A binder for the bacterial chemotaxis phosphatase CheX-like domain-containing protein had to solve a problem of mixed chemistry. The site placed greasy side chains beside acidic ones and beside backbone groups available for hydrogen bonding, so covering one kind of surface risked crowding or burying another. All structures and binding effects described here were computed, not measured.

Target sequence: MIEHKPLFEAMKQAVSQTLENMAFVETMEHYDQSYELPAEDLVWTSMLIMDPVQGELHLAMSKALLVKLTAAIFALDVDEVTEDQLHDSLDELLNTIGGLFMSNLLTDNQTYRLGLPEFGKGELPAREPNSVIWKLMTTDEDPLQVIATGAPLVALKD

Starting binder, a helical miniprotein of 90 residues: MSDLEELREIRRELVKENFSILNAMFQNRDPELRELLSELFRSSKEFAEYIREIKSDPDVSEELIAAARESARDAERILERIERRIRERQ

Structure prediction before any mutation:
Amino acid sequence: MIEHKPLFEAMKQAVSQTLENMAFVETMEHYDQSYELPAEDLVWTSMLIMDPVQGELHLAMSKALLVKLTAAIFALDVDEVTEDQLHDSLDELLNTIGGLFMSNLLTDNQTYRLGLPEFGKGELPAREPNSVIWKLMTTDEDPLQVIATGAPLVALKD
Amino acid sequence: MSDLEELREIRRELVKENFSILNAMFQNRDPELRELLSELFRSSKEFAEYIREIKSDPDVSEELIAAARESARDAERILERIERRIRERQ
Repeated sequence: MIEHKPLFEAMKQAVSQTLENMAFVETMEHYDQSYELPAEDLVWTSMLIMDPVQGELHLAMSKALLVKLTAAIFALDVDEVTEDQLHDSLDELLNTIGGLFMSNLLTDNQTYRLGLPEFGKGELPAREPNSVIWKLMTTDEDPLQVIATGAPLVALKD
Repeated sequence: MSDLEELREIRRELVKENFSILNAMFQNRDPELRELLSELFRSSKEFAEYIREIKSDPDVSEELIAAARESARDAERILERIERRIRERQ
């Protein structure tokens, strides 16, 4: 078992820092922790964690929220956002969230290695019996989730 | 190219640079870099607000366009300071 900091807070801070800095949006824990994202218009991206533990992260939200975030990032109106920008924005958000998460999770003398994000639509492809889920929302109450899977990663949960 | 189109091109490049610098800093816990990052994102938000104001105002002034360009240059100067600090710490 590697040395690490609290898992739940590490990801919560990574998401908050990323969205506040890039999209100017505050995030918090969802007020209803039993809430499930609807599969309709669900978009997601995923990346592998390769070192120091193996696992996978998914970032998931409605397409409508992604349009709002992308518009904020690029200073566009929502009707000006292109599909390529949506795709790239979601991938870059997870890439940044993943890096900040590992930085928040690990001690100063540890390094990490992450894979590249892979965009997807619709129902999430993996439904593992053991996972850690951060159910979050923006201050406008738009929900989003991060899902961690993989036994070595999930073993770090608080 | 209109002023708005040029500012949006500058914004696209700034966004790429902002993501890149965040990714480069993940293993660096230097408090001065965290302060510079805060300055960068404040300046980046200001630039985005100028672009929205320019788009929404049919009588946009030369002064507003000049302010938007200066905000972008401020963000670029902060990026250069961050990049230099990262190199010095390696």

In the starting model, the binder's first helix ran from target Ile73 and Phe74, past Met22, to the helix bearing Thr96, Gly99 and Leu100. Its second helix lay along target Asn21, Phe24 and Ala75. Each design was built on the template, meaning the best sequence so far, and compared with it.

Swapping in S44H+K45R gave a binder predicted to be weaker. On the second helix, Ser44 had only grazed target Phe24, whereas histidine lay against Met22 and Phe24 and hydrogen-bonded to the Met22 backbone. Arg45 kept the lysine's contact with Phe24 and reached the backbone of target Glu20. Elsewhere, binder Arg29 lost a hydrogen bond to target Ser103, but the contacts gave no clear account of the decline.

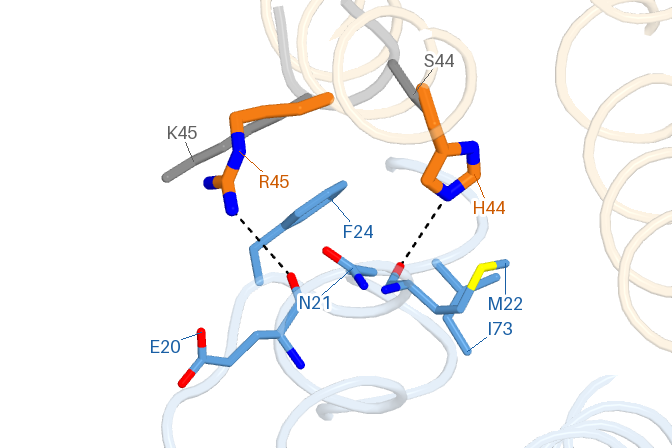
S44H+K45R near target Glu20, Met22 and Phe24, with old side chains in gray, new ones in orange and target residues in blue. Here and below, any dashes link polar atoms that lie close in one sampled model; some don't hold up in repeat predictions, and the text doesn't count them.

With N23S+A48I applied, predicted binding was reduced. Position 23, on the first helix, touched the target only lightly as either residue. On the second helix, isoleucine extended the alanine's contact with target Phe24 to Ala75, while binder Phe41 lost target Met22. The branched side chain may have nudged that helix, though neither replacement was tested alone.

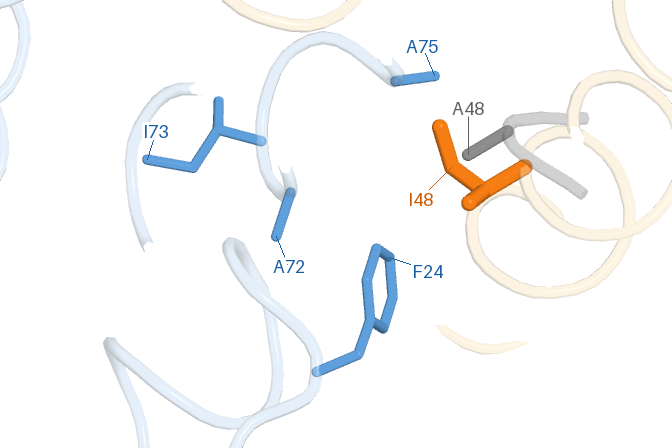
A48I beside target Phe24 and Ala75.

For F26I+I51R, the computed verdict was a large loss. Binder Phe26 had covered target Thr96, Gly99 and Leu100. Isoleucine kept the latter two and met Tyr112, but gave up Thr96 and a backbone hydrogen bond to Ser103. Arg51 stayed against target Ala75 and bonded to its backbone, bringing a charge to a nonpolar contact. Binder Arg12, Gln27 and Arg29 also lost interactions, suggesting a disturbance along the whole first helix.

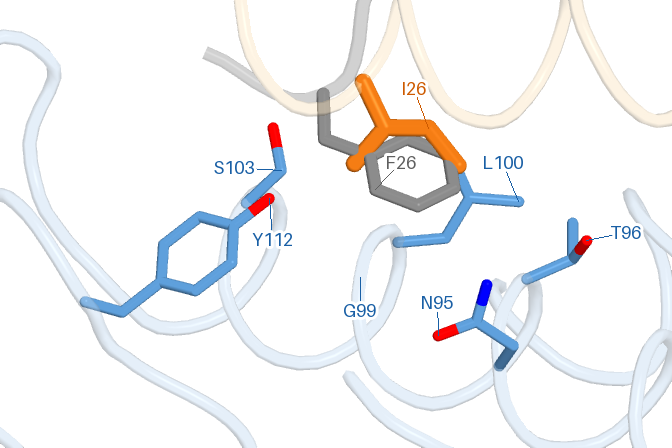
F26I among target Thr96, Gly99, Leu100 and Tyr112.

As for R8Y+F41D+A48F, the binder was predicted to bind far worse, and it could not be placed reliably on the target. In the template, Arg8 had paired with target Glu80, Phe41 had rested on Asn21 and Met22, and Ala48 had sat against Phe24. Losing a salt bridge, putting an acid on a methionine and forcing a ring into an alanine's space were all plausible causes.

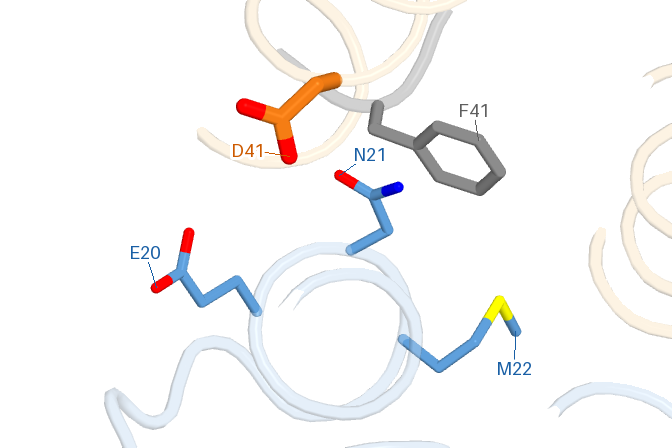
F41D near target Glu20, Asn21 and Met22, with the variant laid onto the template's pose.

Carrying V15A+F19W+F26L, the binder was expected to engage the target much less readily. All three replacements lay on the first helix. Ala15 still touched target Phe74 but lost the valine's contact with Ile73. Trp19 met the same target residues as phenylalanine, namely Met22, Ile73, Glu92 and Leu93. Leu26 kept the old packing, while its backbone hydrogen bond moved from target Ser103 to Tyr112. So similar a set of contacts explained little, since touching the same residues need not mean fitting them equally well.

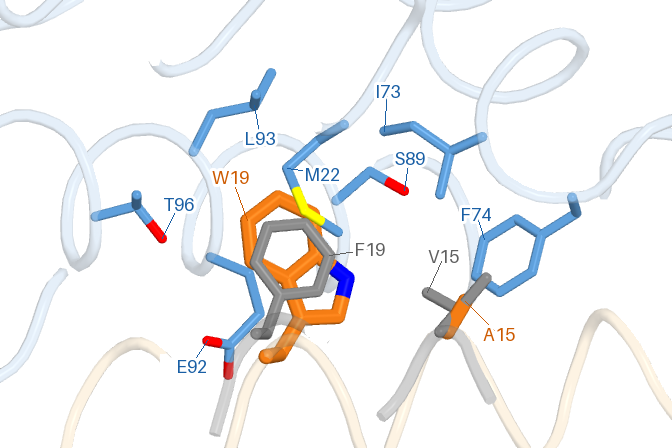
V15A+F19W facing target Met22, Ile73, Phe74, Glu92 and Leu93.

Swapping in F26I+R52M produced a stronger binder by prediction, and this became the template. Ile26 lay on target Gly99 and Leu100, this time preserving the backbone hydrogen bond to Ser103. On the second helix, Arg52 had bonded to the backbone of target Ala71; methionine instead settled against Ala75 and Leu76, nonpolar partners suited to its flexible, uncharged chain. Because F26I had also appeared in a much poorer design, its effect seemed to depend on, or be outweighed by, the accompanying replacement.

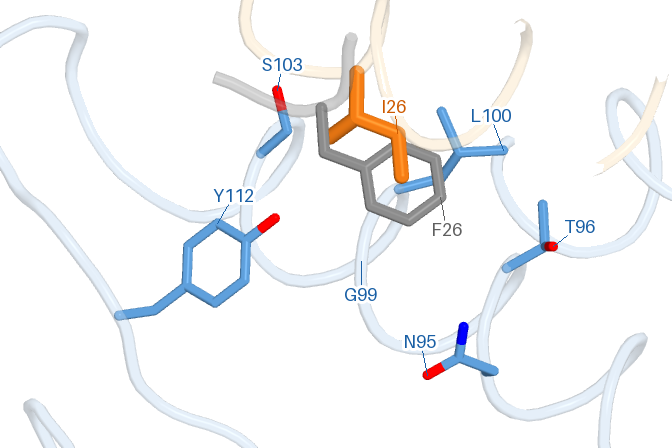
F26I beside target Gly99, Leu100 and Ser103.

With F19N+L22F+K45W applied, modelled binding fell sharply and no dependable pose emerged. Asparagine put a small polar amide where binder Phe19 had lain against target Met22, Ile73 and Leu93. Meanwhile, bulky rings replaced Leu22, which had touched target Thr96, and Lys45, which had touched Phe24. The design may have underfilled one spot while overfilling others.

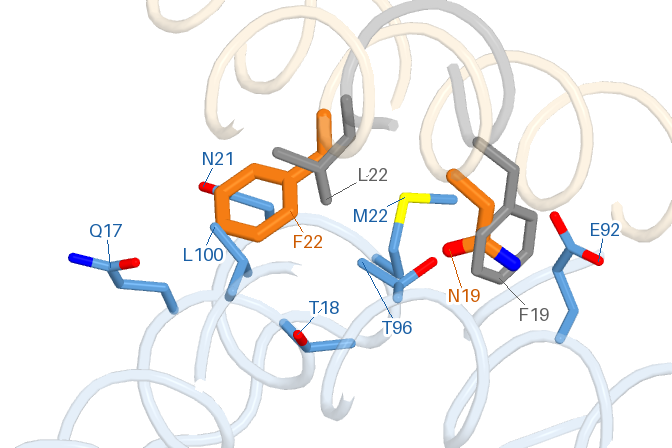
F19N+L22F near target Met22, Glu92 and Thr96, with the variant laid onto the template's pose.

The computed verdict on F19L+L22F+R29L was a heavy loss, with the binder shifting on the target. Leu19 retained only target Glu92, abandoning the phenylalanine's hydrophobic partners, while Phe22 added Asn95 to the existing Thr96 contact. In the loop after the first helix, Leu29 touched target Ser103 but could not reproduce the arginine's salt bridge to Asp108. New hydrogen bonds to target Tyr112 and Ser103 evidently did not compensate.

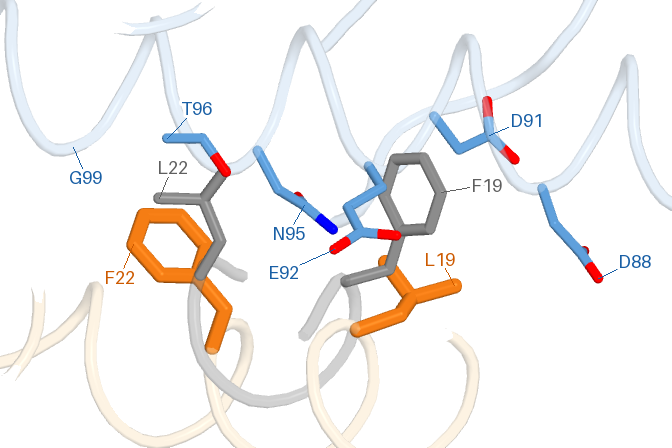
F19L+L22F near target Glu92, Asn95 and Thr96, with the old binder laid onto the new pose.

As for F41Y+S44R, the prediction was for much poorer binding. Tyr41 gained a hydrogen bond to target Asn21 but lost the phenylalanine's contact with Met22. Arg44 found no lasting partner where serine had brushed target Phe24. Both replacements brought polar groups toward a largely nonpolar patch, where the cost of shedding water may have exceeded the return.

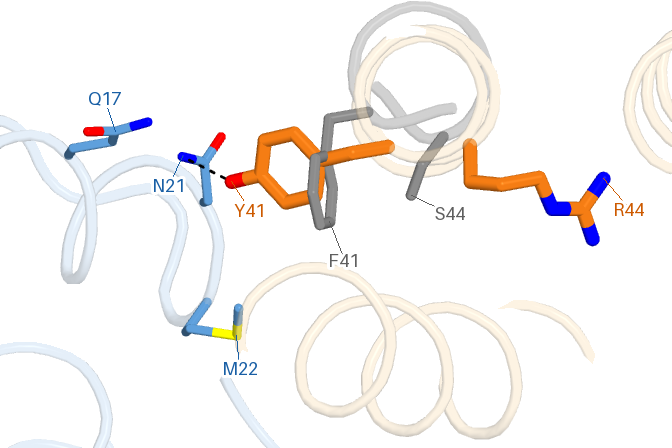
F41Y+S44R near target Asn21 and Met22, with the old binder laid onto the new pose.

Bearing R12L+F19M, the binder was predicted to hold the target far less well, and again it moved. Leu12 touched target Phe74 as arginine had. Met19, however, kept only target Glu92 and lost Met22, Ile73 and Leu93, just as leucine had at this position. The repeated pattern suggested that hydrophobicity alone was insufficient, and that the flat, rigid phenyl ring helped set the helix in place.

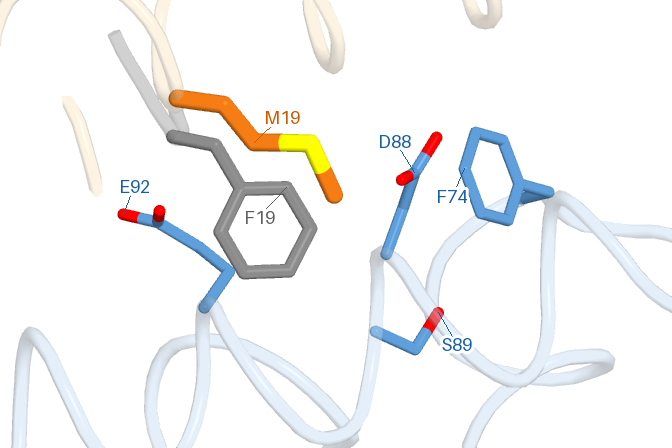
F19M near target Phe74, Ser89 and Glu92, with the old binder laid onto the new pose.

Swapping in Q27I+I51Y+K55E left a far weaker binder in the calculation, with no trustworthy pose. Gln27 had rested on target Tyr112, Ile51 on Ala75, and Lys55 had formed a salt bridge with Asp77. Reversing that charge would be expected to repel target Asp77 and nearby Glu80, although a bulky tyrosine at 51 or the branched residue at 27 could have contributed.

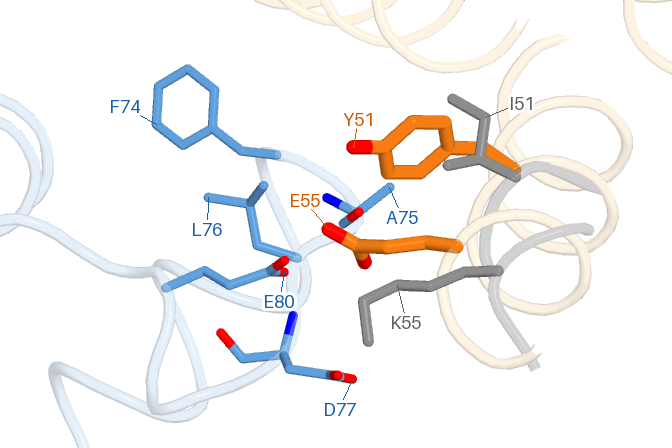
I51Y+K55E near target Ala75, Asp77 and Glu80, with the variant laid onto the template's pose.

With F19M+K45L applied, predicted binding was greatly reduced, and the binder's position was uncertain. The design removed both the ring facing target Met22 and Ile73 and the long lysine lying on Phe24. Methionine at 19 had now fared badly with different companions, strengthening the suspicion that the phenylalanine mattered.

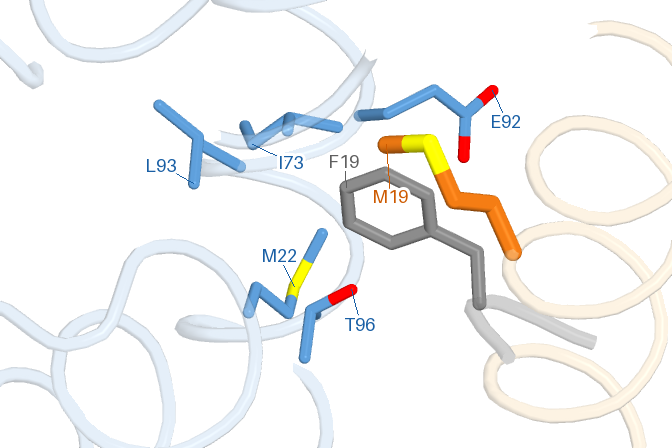
F19M near target Met22, Ile73, Glu92 and Leu93.

For R8Q+S44H+K45R, the computed verdict was a gain, and the design became the template. Gln8, early in the first helix, gave up the arginine's salt bridge to target Glu80 and only skimmed that region. His44 again bonded to the backbone of target Met22 and lay against Met22 and Phe24, now reaching Ile73 too. Arg45 again bonded to the Glu20 backbone, and binder Ile26 picked up target Thr96. Histidine's polar ring suited a spot offering both nonpolar surface and a backbone partner. Yet the same pair had lost ground on the starting sequence, so the difference could have come from R8Q, the inherited F26I+R52M, or their combination.

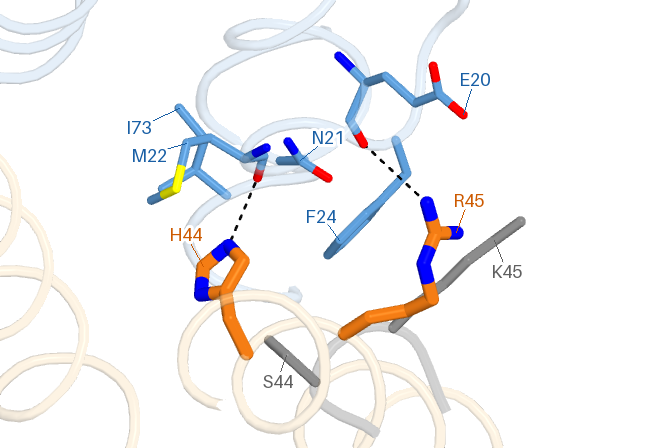
S44H+K45R beside target Glu20, Met22, Phe24 and Ile73.

As for I26A+Q27M, the binder ended up with poorer predicted binding. Ala26 kept target Leu100 and made a backbone hydrogen bond to Ser103, but lost Thr96 and Gly99. Met27 lay on target Tyr112 as glutamine had. Glycine leaves a hollow on a helix surface, and alanine was probably too short to fill it.

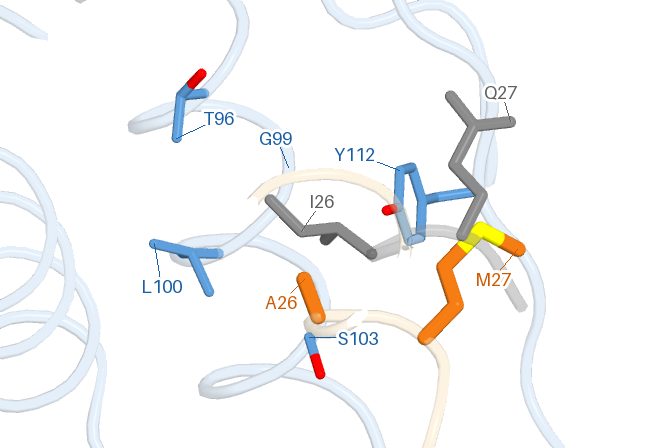
I26A+Q27M facing target Thr96, Gly99, Leu100 and Tyr112.

Given R11W+Q27A+M52L, the binder was expected to bind much less readily. Trp11 preserved the arginine's interactions with target Ile73 and Phe74, adding a bond to the Phe74 backbone and contact with Ala75. Ala27 all but lost target Tyr112, while Leu52 stayed on Ala75. Farther away, binder Ile26 lost target Thr96 and His44 lost its bond to Met22. The local gain may have come at the expense of how both helices sat.

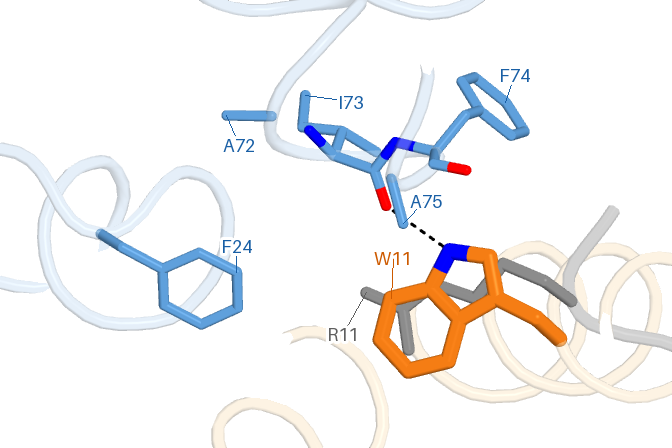
R11W beside target Ile73, Phe74 and Ala75.

Swapping in R12V+R34T yielded a binder predicted to perform about like the template, which was retained. Val12 touched target Phe74 as arginine had, suggesting that this contact needed no charge. Position 34, on the second helix, had no consistent partner before or after. Binder Phe19 gained neighbours, but Ile26, Arg29 and Met52 lost interactions, and the changes apparently balanced.

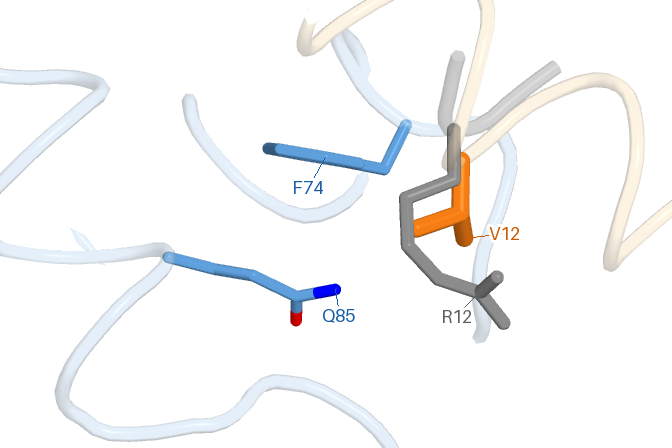
R12V near target Phe74 and Gln85.

With N23G+M25A+E83R applied, predicted binding was enhanced, and these replacements were kept. Asn23 had leaned on target Asn95, which glycine hardly touched. Position 25 on the first helix and position 83 on the third made no persistent target contact with either residue. Elsewhere, binder Phe19 gained target Asp88 and Ser89, and the Gln27 backbone bonded to Tyr112, although Phe41 lost Met22. Removing side-chain bulk may have let the first helix settle differently, but any benefit appeared indirect and could not be assigned to one replacement.

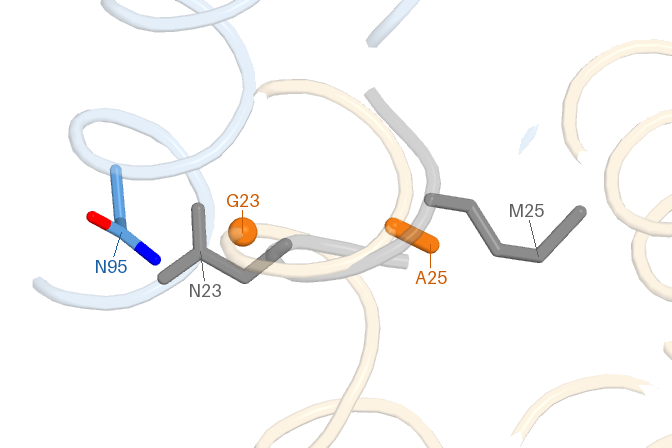
N23G+M25A near target Asn95.

That design was the best overall. It carried R8Q+N23G+M25A+F26I+S44H+K45R+R52M+E83R, had a confidently modelled interface and was predicted to bind far better than the starting sequence.

Final binder: MSDLEELQEIRRELVKENFSILGAAIQNRDPELRELLSELFRSHREFAEYIMEIKSDPDVSEELIAAARESARDAERILERIRRRIRERQ

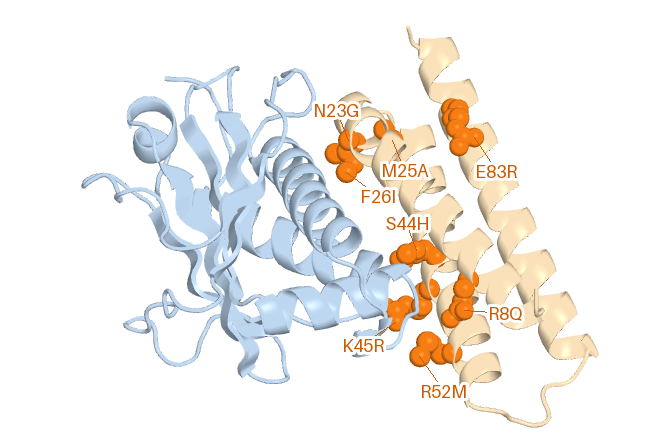
The final complex, with the target in pale blue, the binder in pale orange and side chains that differ from the start as orange spheres.

The predictions favored a first helix anchored by phenylalanine at 19, against target Met22 and Ile73. Every design that replaced it fared far worse, although each carried other changes. Beside it, Val15 and Arg11 held target Ile73 and Phe74, while position 12 tolerated valine. Farther along, the preferred arrangement was a medium-sized hydrophobe at 26 over target Gly99 and Leu100, glutamine at 27 against Tyr112, and arginine at 29 bonding to the backbone from Ser103 to Gln110.

On the second helix, the models favored phenylalanine at 41 by target Asn21 and a small residue at 48 by Phe24. Histidine at 44 and arginine at 45, bonded to the target backbone, were favored only in the later sequence context. Nonpolar residues at 51 and 52 suited target Ala75, and a positive charge at 55 suited Asp77 and Glu80. The predictions argued against an acid at 41 or 55, extra bulk at 22, 48 or 51, alanine at 26 or 27, and new contacts bought by unseating the rest of the interface.